# Fitting a helical minibinder to the strands of LSm3

A protein surface made of β-strands and loops poses a mixed chemical problem. Nonpolar side chains lie beside backbone amides and charged groups, and a binder that covers them must make up for any hydrogen bonds to water that it displaces. The target here was such a surface on the eukaryotic U6 snRNA-associated Sm-like protein LSm3, and the binder was a helical miniprotein of 92 residues. Every structure and binding outcome below was computed, not measured.

Target sequence: MSTAASPAAPAATTNPPVQSSVEEPLDLVRLSLDENIYVKLRGDRELRGKLHAFDQHLNMVLGDVEENVTHVDLNPETQEEIVRTTSRKVDMLFVRGDGVILVSPPAKAV

Starting binder: QSSDEDEARTFLFVLQGLAYILYRGHGRGDIRKARKEAQEFLENARSQGIDIMSEEEFDEMMEMLENGDFAAVIEFLQQIKDDYLYFYFPNQ

Predicted starting complex, target first:
């Protein structure tokens, strides 16, 4: 399967940026997407935020991030599972690509 | 060998992500927010195994930005990139 050039962008007529080898400090400025996405990470960790940039290994710069981490603990008296969710906000987050399970693309008009 | 190349690419990506954050902060004139965003970004990168600068280097860089000298910031980041590449690929 050859590489398809057009997973849809919000304005249906533009090719999505292809994150290539990045050589200069400011290269990501030219490739910013500014789209909200959902990212599922290993360990019951989920992110919702604005995708500023990414590369072919799914390293990402996310902004305005809400991180949700789900913990499962046991009540020592009843042995029941206790599910708790930790939520936090991060203004700018580096996401290491090798921990990414799933990325949901932004919603778009076709 | 391929592991070293992947680590180098990730290092450079974090450096470029930082430059992007500071560029936005410089353009918007919101240096305090840029410092917060840059600090959070680098701390999160460090927790994921990528440490591109010391706290002293970070403070030095942010002083350049606070003085309005974005060109100095970019030169600072270029030096970090060049030092990293020289250390791992010294023949070039």
């Amino acid at each position: 399967m050859s590489t398809a050039a057009s997973p849809a962008a919000p304005a249906a007529t533009t090719n999505p940026p292809v994150q290539s080898s990045v050589e200069e400090p400011l290269d990501l400025v030219r490739l910013s997407l500014d789209e909200n996405i959902y990212v599922k990470l290993r360990g019951d960790r989920e992110l919702r935020g604005k995708l500023h940039a990414f590369d072919q290994h799914l390293n990402m710069v996310l902004g305005d991030v809400e991180e949700n981490v789900t913990h499962v603990d046991l009540n020592p008296e009843t042995q029941e599972e206790i599910v708790r969710t930790t939520s936090r906000k991060v203004d700018m987050l580096f996401v290491r690509g090798d921990g990414v399970i799933l990325v949901s693309p932004p919603a778009k008009a076709v | 060998q391929s592991s070293d190349e992947d680590e180098a690419r990730t290092f450079l990506f974090v450096l470029q992500g930082l430059a992007y954050i500071l560029y936005r902060g410089h353009g918007r004139g919101d240096i305090r927010k840029a410092r917060k965003e840059a600090q959070e970004f680098l701390e999160n990168a460090r927790s994921q195994g990528i440490d591109i600068m010391s706290e002293e280097e970070f403070d030095e860089m942010m002083e350049m930005l606070e003085n309005g000298d974005f060109a100095a910031v970019i030169e600072f980041l270029q030096q970090i990139k060049d030092d990293y590449l020289y250390f791992y690929f010294p023949n070039q």

Each mutant was built on, and compared with, the best design up to that point, called the baseline.

## Helices 1 and 2 against the strands

The Tyr20→Trp + Glu37→Tyr + Asn44→Ser mutant was predicted to bind the target better, and it became the baseline. The pose shifted. Binder Tyr20 had touched target Val29 and hydrogen-bonded to His52, whereas Trp20 packed against His52 and Met92. Tyr37 kept its predecessor's contact with target Met92 and added Asp91, a neighbour that probably suits a neutral ring better than a carboxylate. Ser44 stayed against target Leu93 and gained a hydrogen bond to the Phe94 backbone. Binder Phe41 also formed a main-chain hydrogen bond with target Met92. No single change could be given the credit.

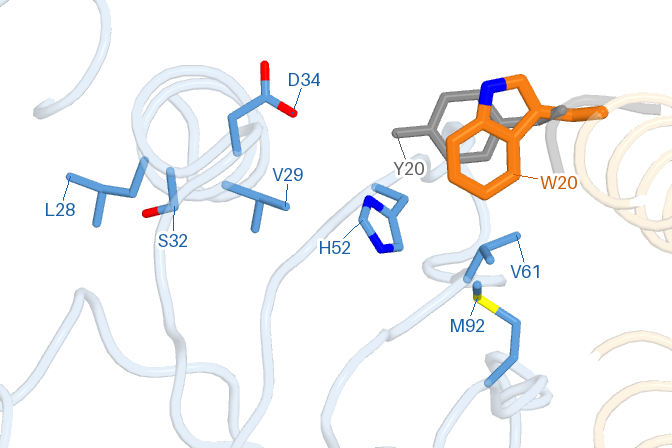
Tyr20→Trp near target Val29, His52 and Met92, with the old side chain gray, the new one orange and the target's residues blue. These views use one predicted model apiece and draw its polar contacts as dashes; the text goes by what most predictions agree on, which may be fewer bonds.

For Arg9→Trp + Val14→Thr + Gln48→Leu, the computed verdict was a severely impaired binder, with no reliable pose. Arg9 had hydrogen-bonded to target His57, Val14 had rested on Phe94, and Gln48 had bonded to the backbone of Phe94 and Arg96. Leucine cannot make those side-chain bonds, and threonine puts a hydroxyl into a nonpolar contact, so several causes were plausible.

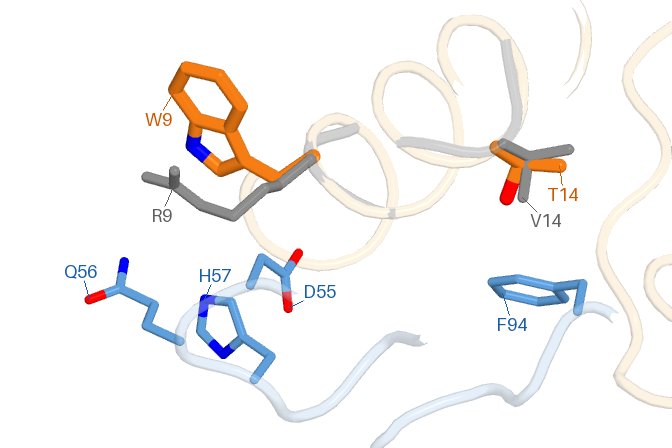
Arg9→Trp + Val14→Thr, overlaid on the baseline pose, with target Asp55, Gln56, His57 and Phe94.

## The middle of helix 1

In silico, Phe13→Ile + Glu40→Phe lowered affinity sharply and left the binder without a dependable placement. Binder Phe13 had lain against target Ala53, Phe54, Asp55, Asn59, Met60, Val61 and Phe94. Isoleucine is hydrophobic too, but it probably could not cover what a flat ring had. Phe40 also gave up the hydrogen bond from Glu40 to the target's Asp91 backbone.

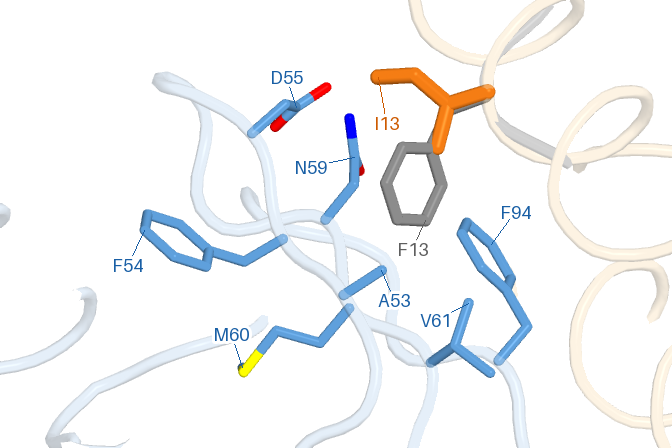
Phe13→Ile, overlaid on the baseline pose, with target Phe54, Met60, Val61 and Phe94.

The Phe13→Val + Lys36→Arg mutant was predicted to bind far worse, again with no trustworthy pose. Arginine could in principle have kept the salt bridge from Lys36 to target Asp91. Suspicion therefore fell on valine, which would fill even less of the space left by the ring.

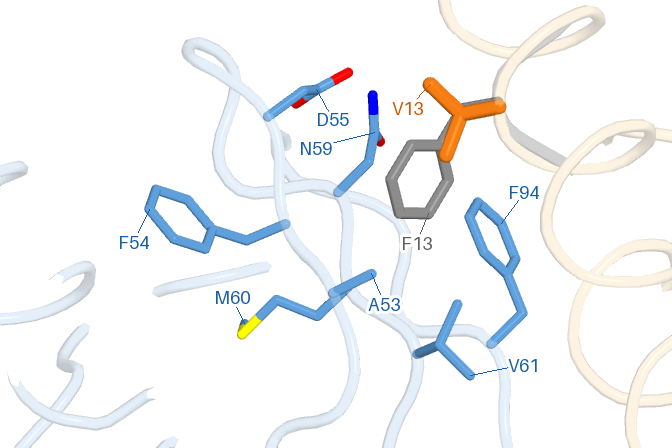
Phe13→Val, overlaid on the baseline pose, with target Phe54, Met60, Val61 and Phe94.

## The polar rim and the face of helix 2

The modelled verdict on Arg9→Glu + Glu40→Gln was an improved binder, and both changes were carried forward. Glu9 kept the contacts that Arg9 had made with target His57 and added a hydrogen bond to Gln56. Glu40 had sat close to the like charge of target Asp91. Neutral Gln40 packed against Val90 and Asp91 and bonded to the backbone of both Asp91 and Met92. An amide can donate hydrogen bonds where a carboxylate only accepts them, so better pairing and less repulsion may both have helped. Binder Thr10 also came to touch target Asn59.

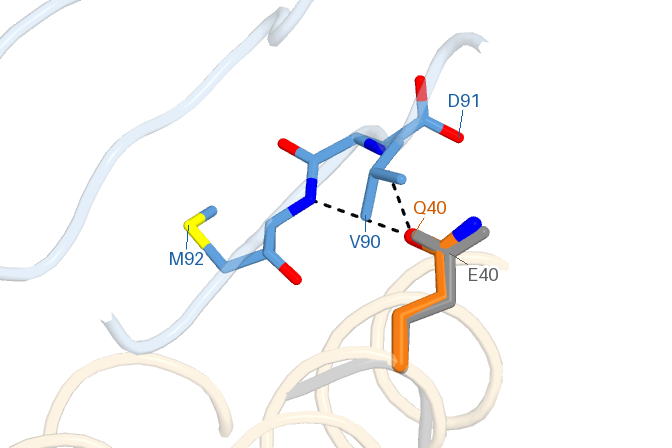
Glu40→Gln, with the old binder overlaid on the new pose, beside target Val90, Asp91 and Met92.

In silico, Gln16→Ala + Phe41→Ala greatly reduced affinity, and no convincing complex emerged. Gln16 had no steady partner in the baseline, whereas Phe41 had covered target Val61, Met92, Leu93 and Phe94. Cutting that ring back to a methyl group was the likelier cause.

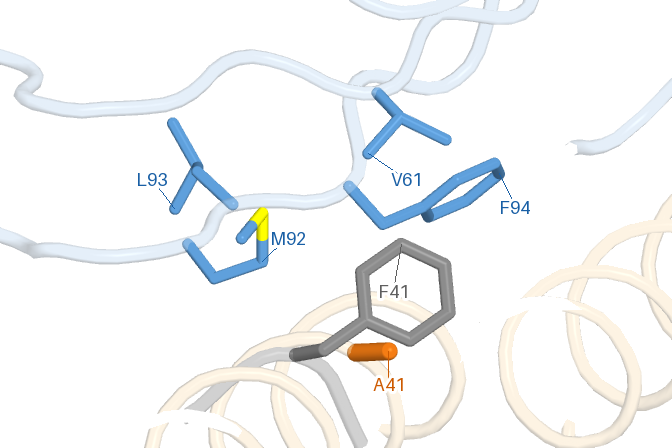
Phe41→Ala, overlaid on the baseline pose, with target Val61, Met92, Leu93 and Phe94.

The Val14→Pro + Ala19→Asn + Gln48→Glu mutant was expected to bind much more weakly, and its pose was unresolved. Proline at the binder's contact with target Phe94 risked bending helix 1. Glu48 lacked the amide donor of Gln48, which had bonded to the target backbone at Phe94 and Arg96. Ala19 had made no lasting contact.

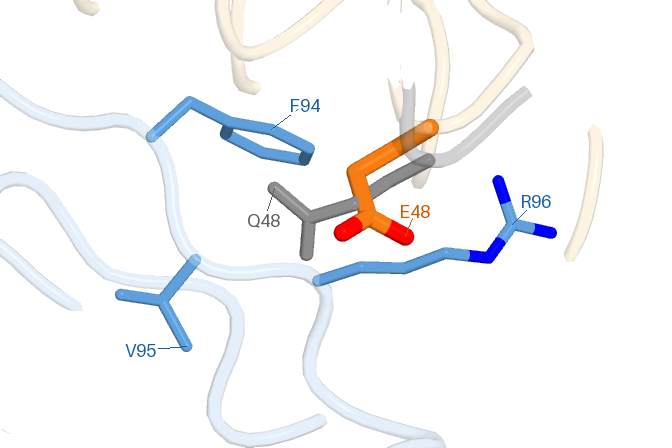
Gln48→Glu beside target Phe94, Val95 and Arg96.

## The two ends of helix 1

Asp6→Ser + Arg24→Pro was computed to give an equivalent binder, so the baseline stood. Ser6, like Asp6, only grazed target His57. Arg24 had brushed target His52 and Met92, and Pro24 made no steady contact. Binder Gln48 lost its packing against target Phe94 without evident cost. Both altered residues had probably contributed little.

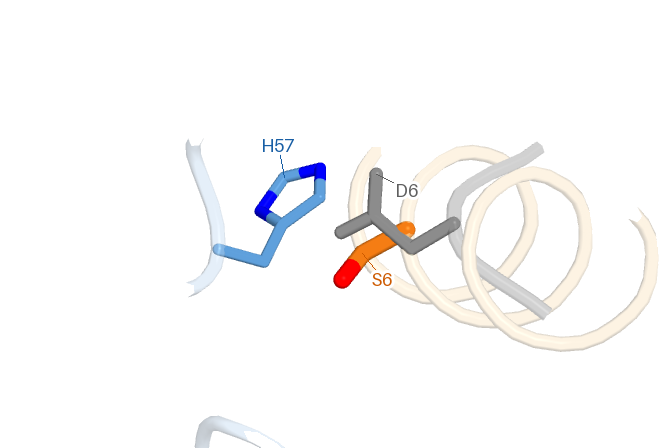
Asp6→Ser beside target His57.

In silico, Glu7→Phe + Trp20→Tyr + Gln40→Tyr cut affinity steeply and gave no reliable pose. Phe7 could not keep the salt bridge to target Arg96, and Tyr40 replaced an amide that had bonded to the Asp91 and Met92 backbone. Tyr20 withdrew the larger ring from target His52 and Met92, although the starting design had docked with tyrosine there.

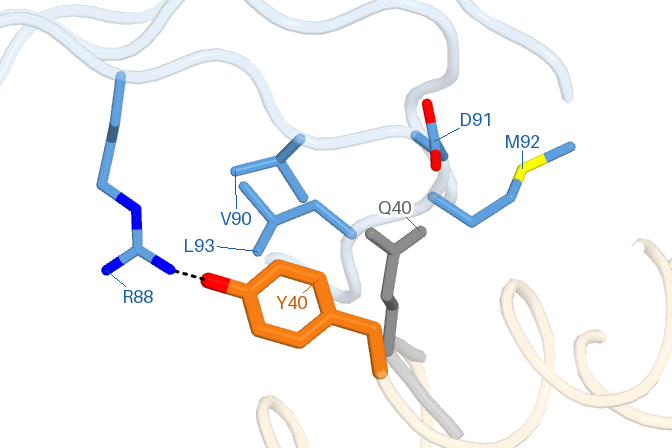
Gln40→Tyr beside target Arg88, Val90, Asp91, Met92 and Leu93.

The Glu7→Gln + Ala45→Tyr mutant was predicted to bind far worse and could not be placed with confidence. Glutamine removed the charge that had paired with target Arg96. Ala45 had sat directly against target Phe94, probably leaving little room for tyrosine. Either lost attraction or crowding could have been responsible.

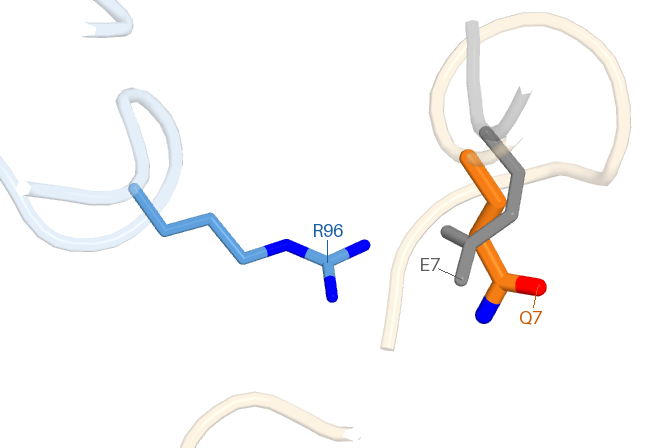
Glu7→Gln, overlaid on the baseline pose, beside target Arg96.

## The surface around target Met92 and Phe94

For Phe13→Glu + Ile21→Leu + Arg24→Lys, the predicted verdict was a badly impaired binder with no settled pose. Glu13 put a charge where the ring had lain among nonpolar groups and next to target Asp55, which was probably costly. Leu21 reshaped the contact with target Met92, while Lys24 altered a residue at the fringe of the site.

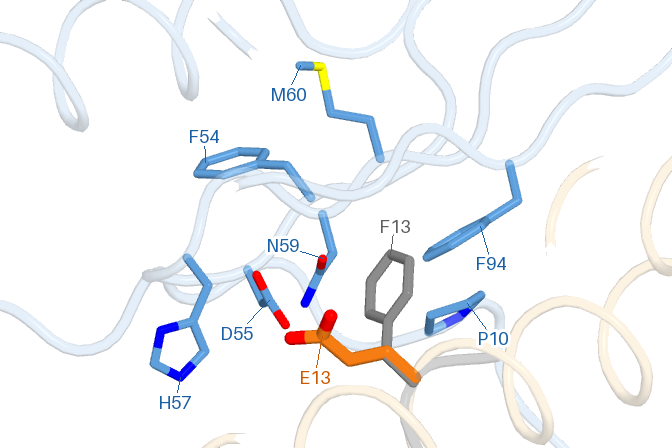
Phe13→Glu, overlaid on the baseline pose, with target Phe54, Asp55, Met60 and Phe94.

In silico, Gln16→Phe + Ile21→Tyr caused a large drop in affinity, and the docking became uncertain. Gln16 had no stable contact to lose, but Ile21 had packed against target Met92. One or both rings may have been too bulky for the space available.

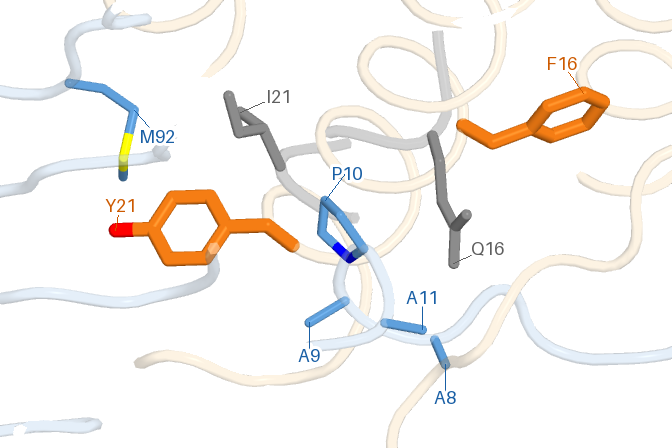
Gln16→Phe + Ile21→Tyr, overlaid on the baseline pose, with target Ala8, Ala9, Pro10, Ala11 and Met92.

The Phe41→Glu + Ser44→Thr mutant was modelled as binding far more weakly, without a credible pose. A carboxylate was a poor chemical match for the nonpolar target patch of Val61, Met92, Leu93 and Phe94 that Phe41 had covered. Threonine kept a hydroxyl, though its extra methyl may have disturbed the close approach of Ser44 to Leu93 and the Phe94 backbone.

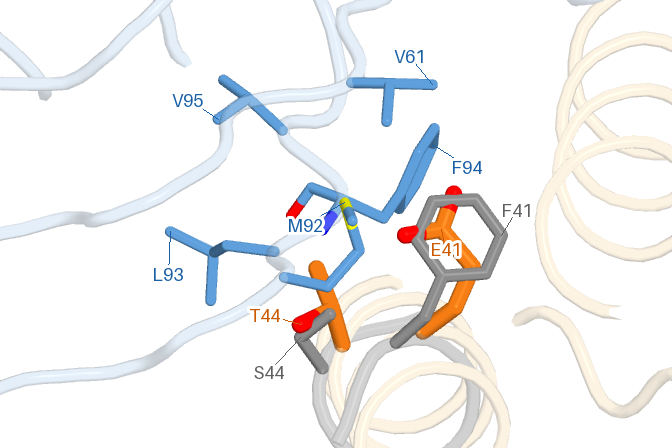
Phe41→Glu + Ser44→Thr, overlaid on the baseline pose, with target Val61, Met92, Leu93 and Phe94.

The computed verdict on Ile21→Leu + Ser44→Asn was a strongly impaired binder that found no dependable pose. This was a large effect for modest changes, and the contacts did not fully explain it. Asn44 had been tolerated in the starting design, but without the bond that serine made to the target's Phe94 backbone. Leucine may also have fitted target Met92 less well than isoleucine.

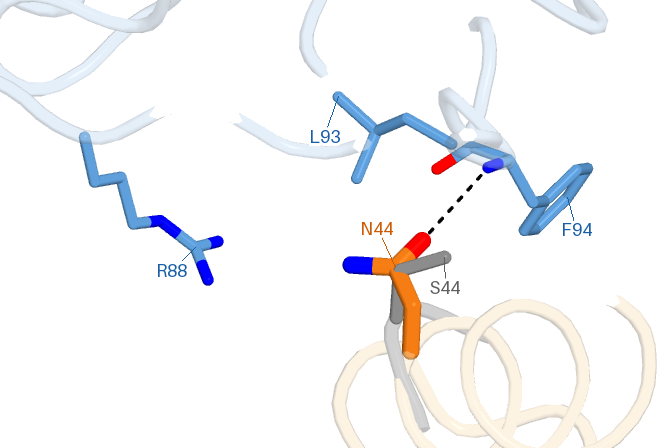
Ser44→Asn beside target Arg88, Leu93 and Phe94.

## The edges of the site and the strand beneath helix 2

In silico, Asp6→Lys + Pro90→Ala raised affinity, and this mutant became the baseline. Where Asp6 had only grazed target His57, the longer Lys6 packed against it and formed a salt bridge with Asp98. Binder Glu9 stopped packing against His57 but kept its hydrogen bonds. Binder position 90, in helix 4, had no steady target contact before or after. The new charge pair was thus the likelier cause, consistent with the lack of gain from the earlier Ser6 mutant.

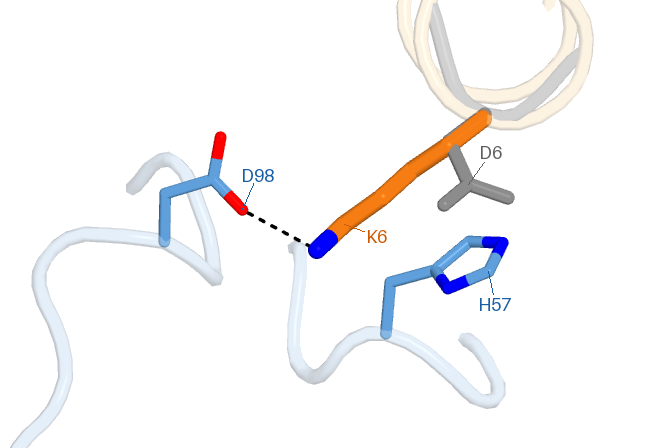
Asp6→Lys beside target His57 and Asp98.

The Ala8→His + Phe41→Val + Gly49→Asp mutant was predicted to bind far worse, in a shifted pose. Val41 touched only target Met92, losing Val61, Leu93, Phe94 and the main-chain hydrogen bond. Binder Trp20 and Ile21 also left Met92, and Glu7 moved near the like charge of target Asp98, although binder Ile50 gained contact with Phe94. Position 8 stayed clear of the target and position 49 still only skimmed Arg96, which pointed to the missing ring as the main cause.

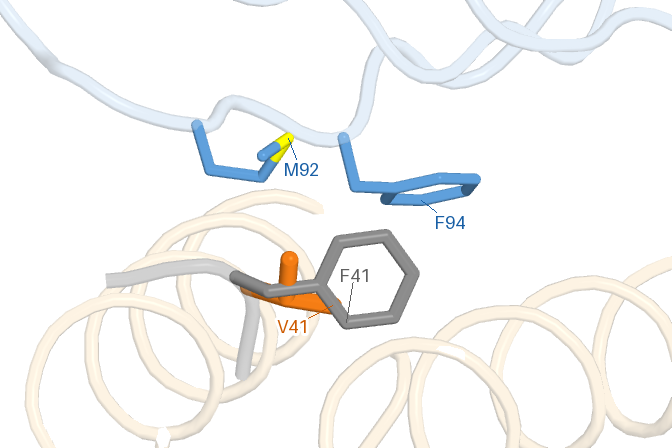
Phe41→Val, with the old binder overlaid on the new pose, beside target Met92 and Phe94.

## What LSm3 asks of a binder

The best design carried Asp6→Lys + Arg9→Glu + Tyr20→Trp + Glu37→Tyr + Glu40→Gln + Asn44→Ser + Pro90→Ala. It was predicted to bind far better than the starting design, with a confidently modelled interface.

Final binder: QSSDEKEAETFLFVLQGLAWILYRGHGRGDIRKARKYAQQFLESARSQGIDIMSEEEFDEMMEMLENGDFAAVIEFLQQIKDDYLYFYFANQ

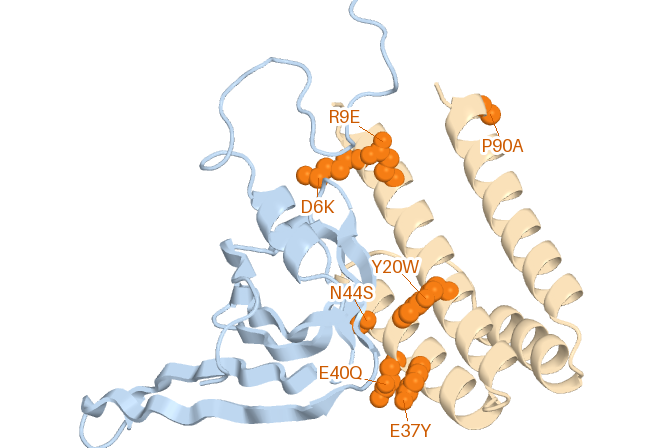
The final complex, with the target pale blue, the binder pale orange and side chains that differ from the start as orange spheres.

No change was tested alone, so the preferences at individual positions remain inferences. The predictions favored a core of two binder phenylalanines, Phe13 and Phe41, both reaching target Val61 and Phe94. Around them, they favored Trp20, Ile21 and Tyr37 against target Met92, and compact Val14 and Ala45 against Phe94.

Along the target's strand from Asp91 to Arg96, the predictions favored neutral side chains able to hydrogen-bond to backbone: binder Gln40, Ser44 and Gln48. At the rim they favored matched partners, with binder Lys6 at target Asp98, Glu7 at Arg96, Lys36 at Asp91, and Glu9 at Gln56 and His57.

They disfavored smaller or charged replacements for either phenylalanine, an acid or an aromatic ring at binder position 40, and loss of the Gln48 amide or the Glu7 charge. Added bulk at positions 21, 44 and 45 and proline in the middle of helix 1 also appeared only in mutants predicted to bind far worse.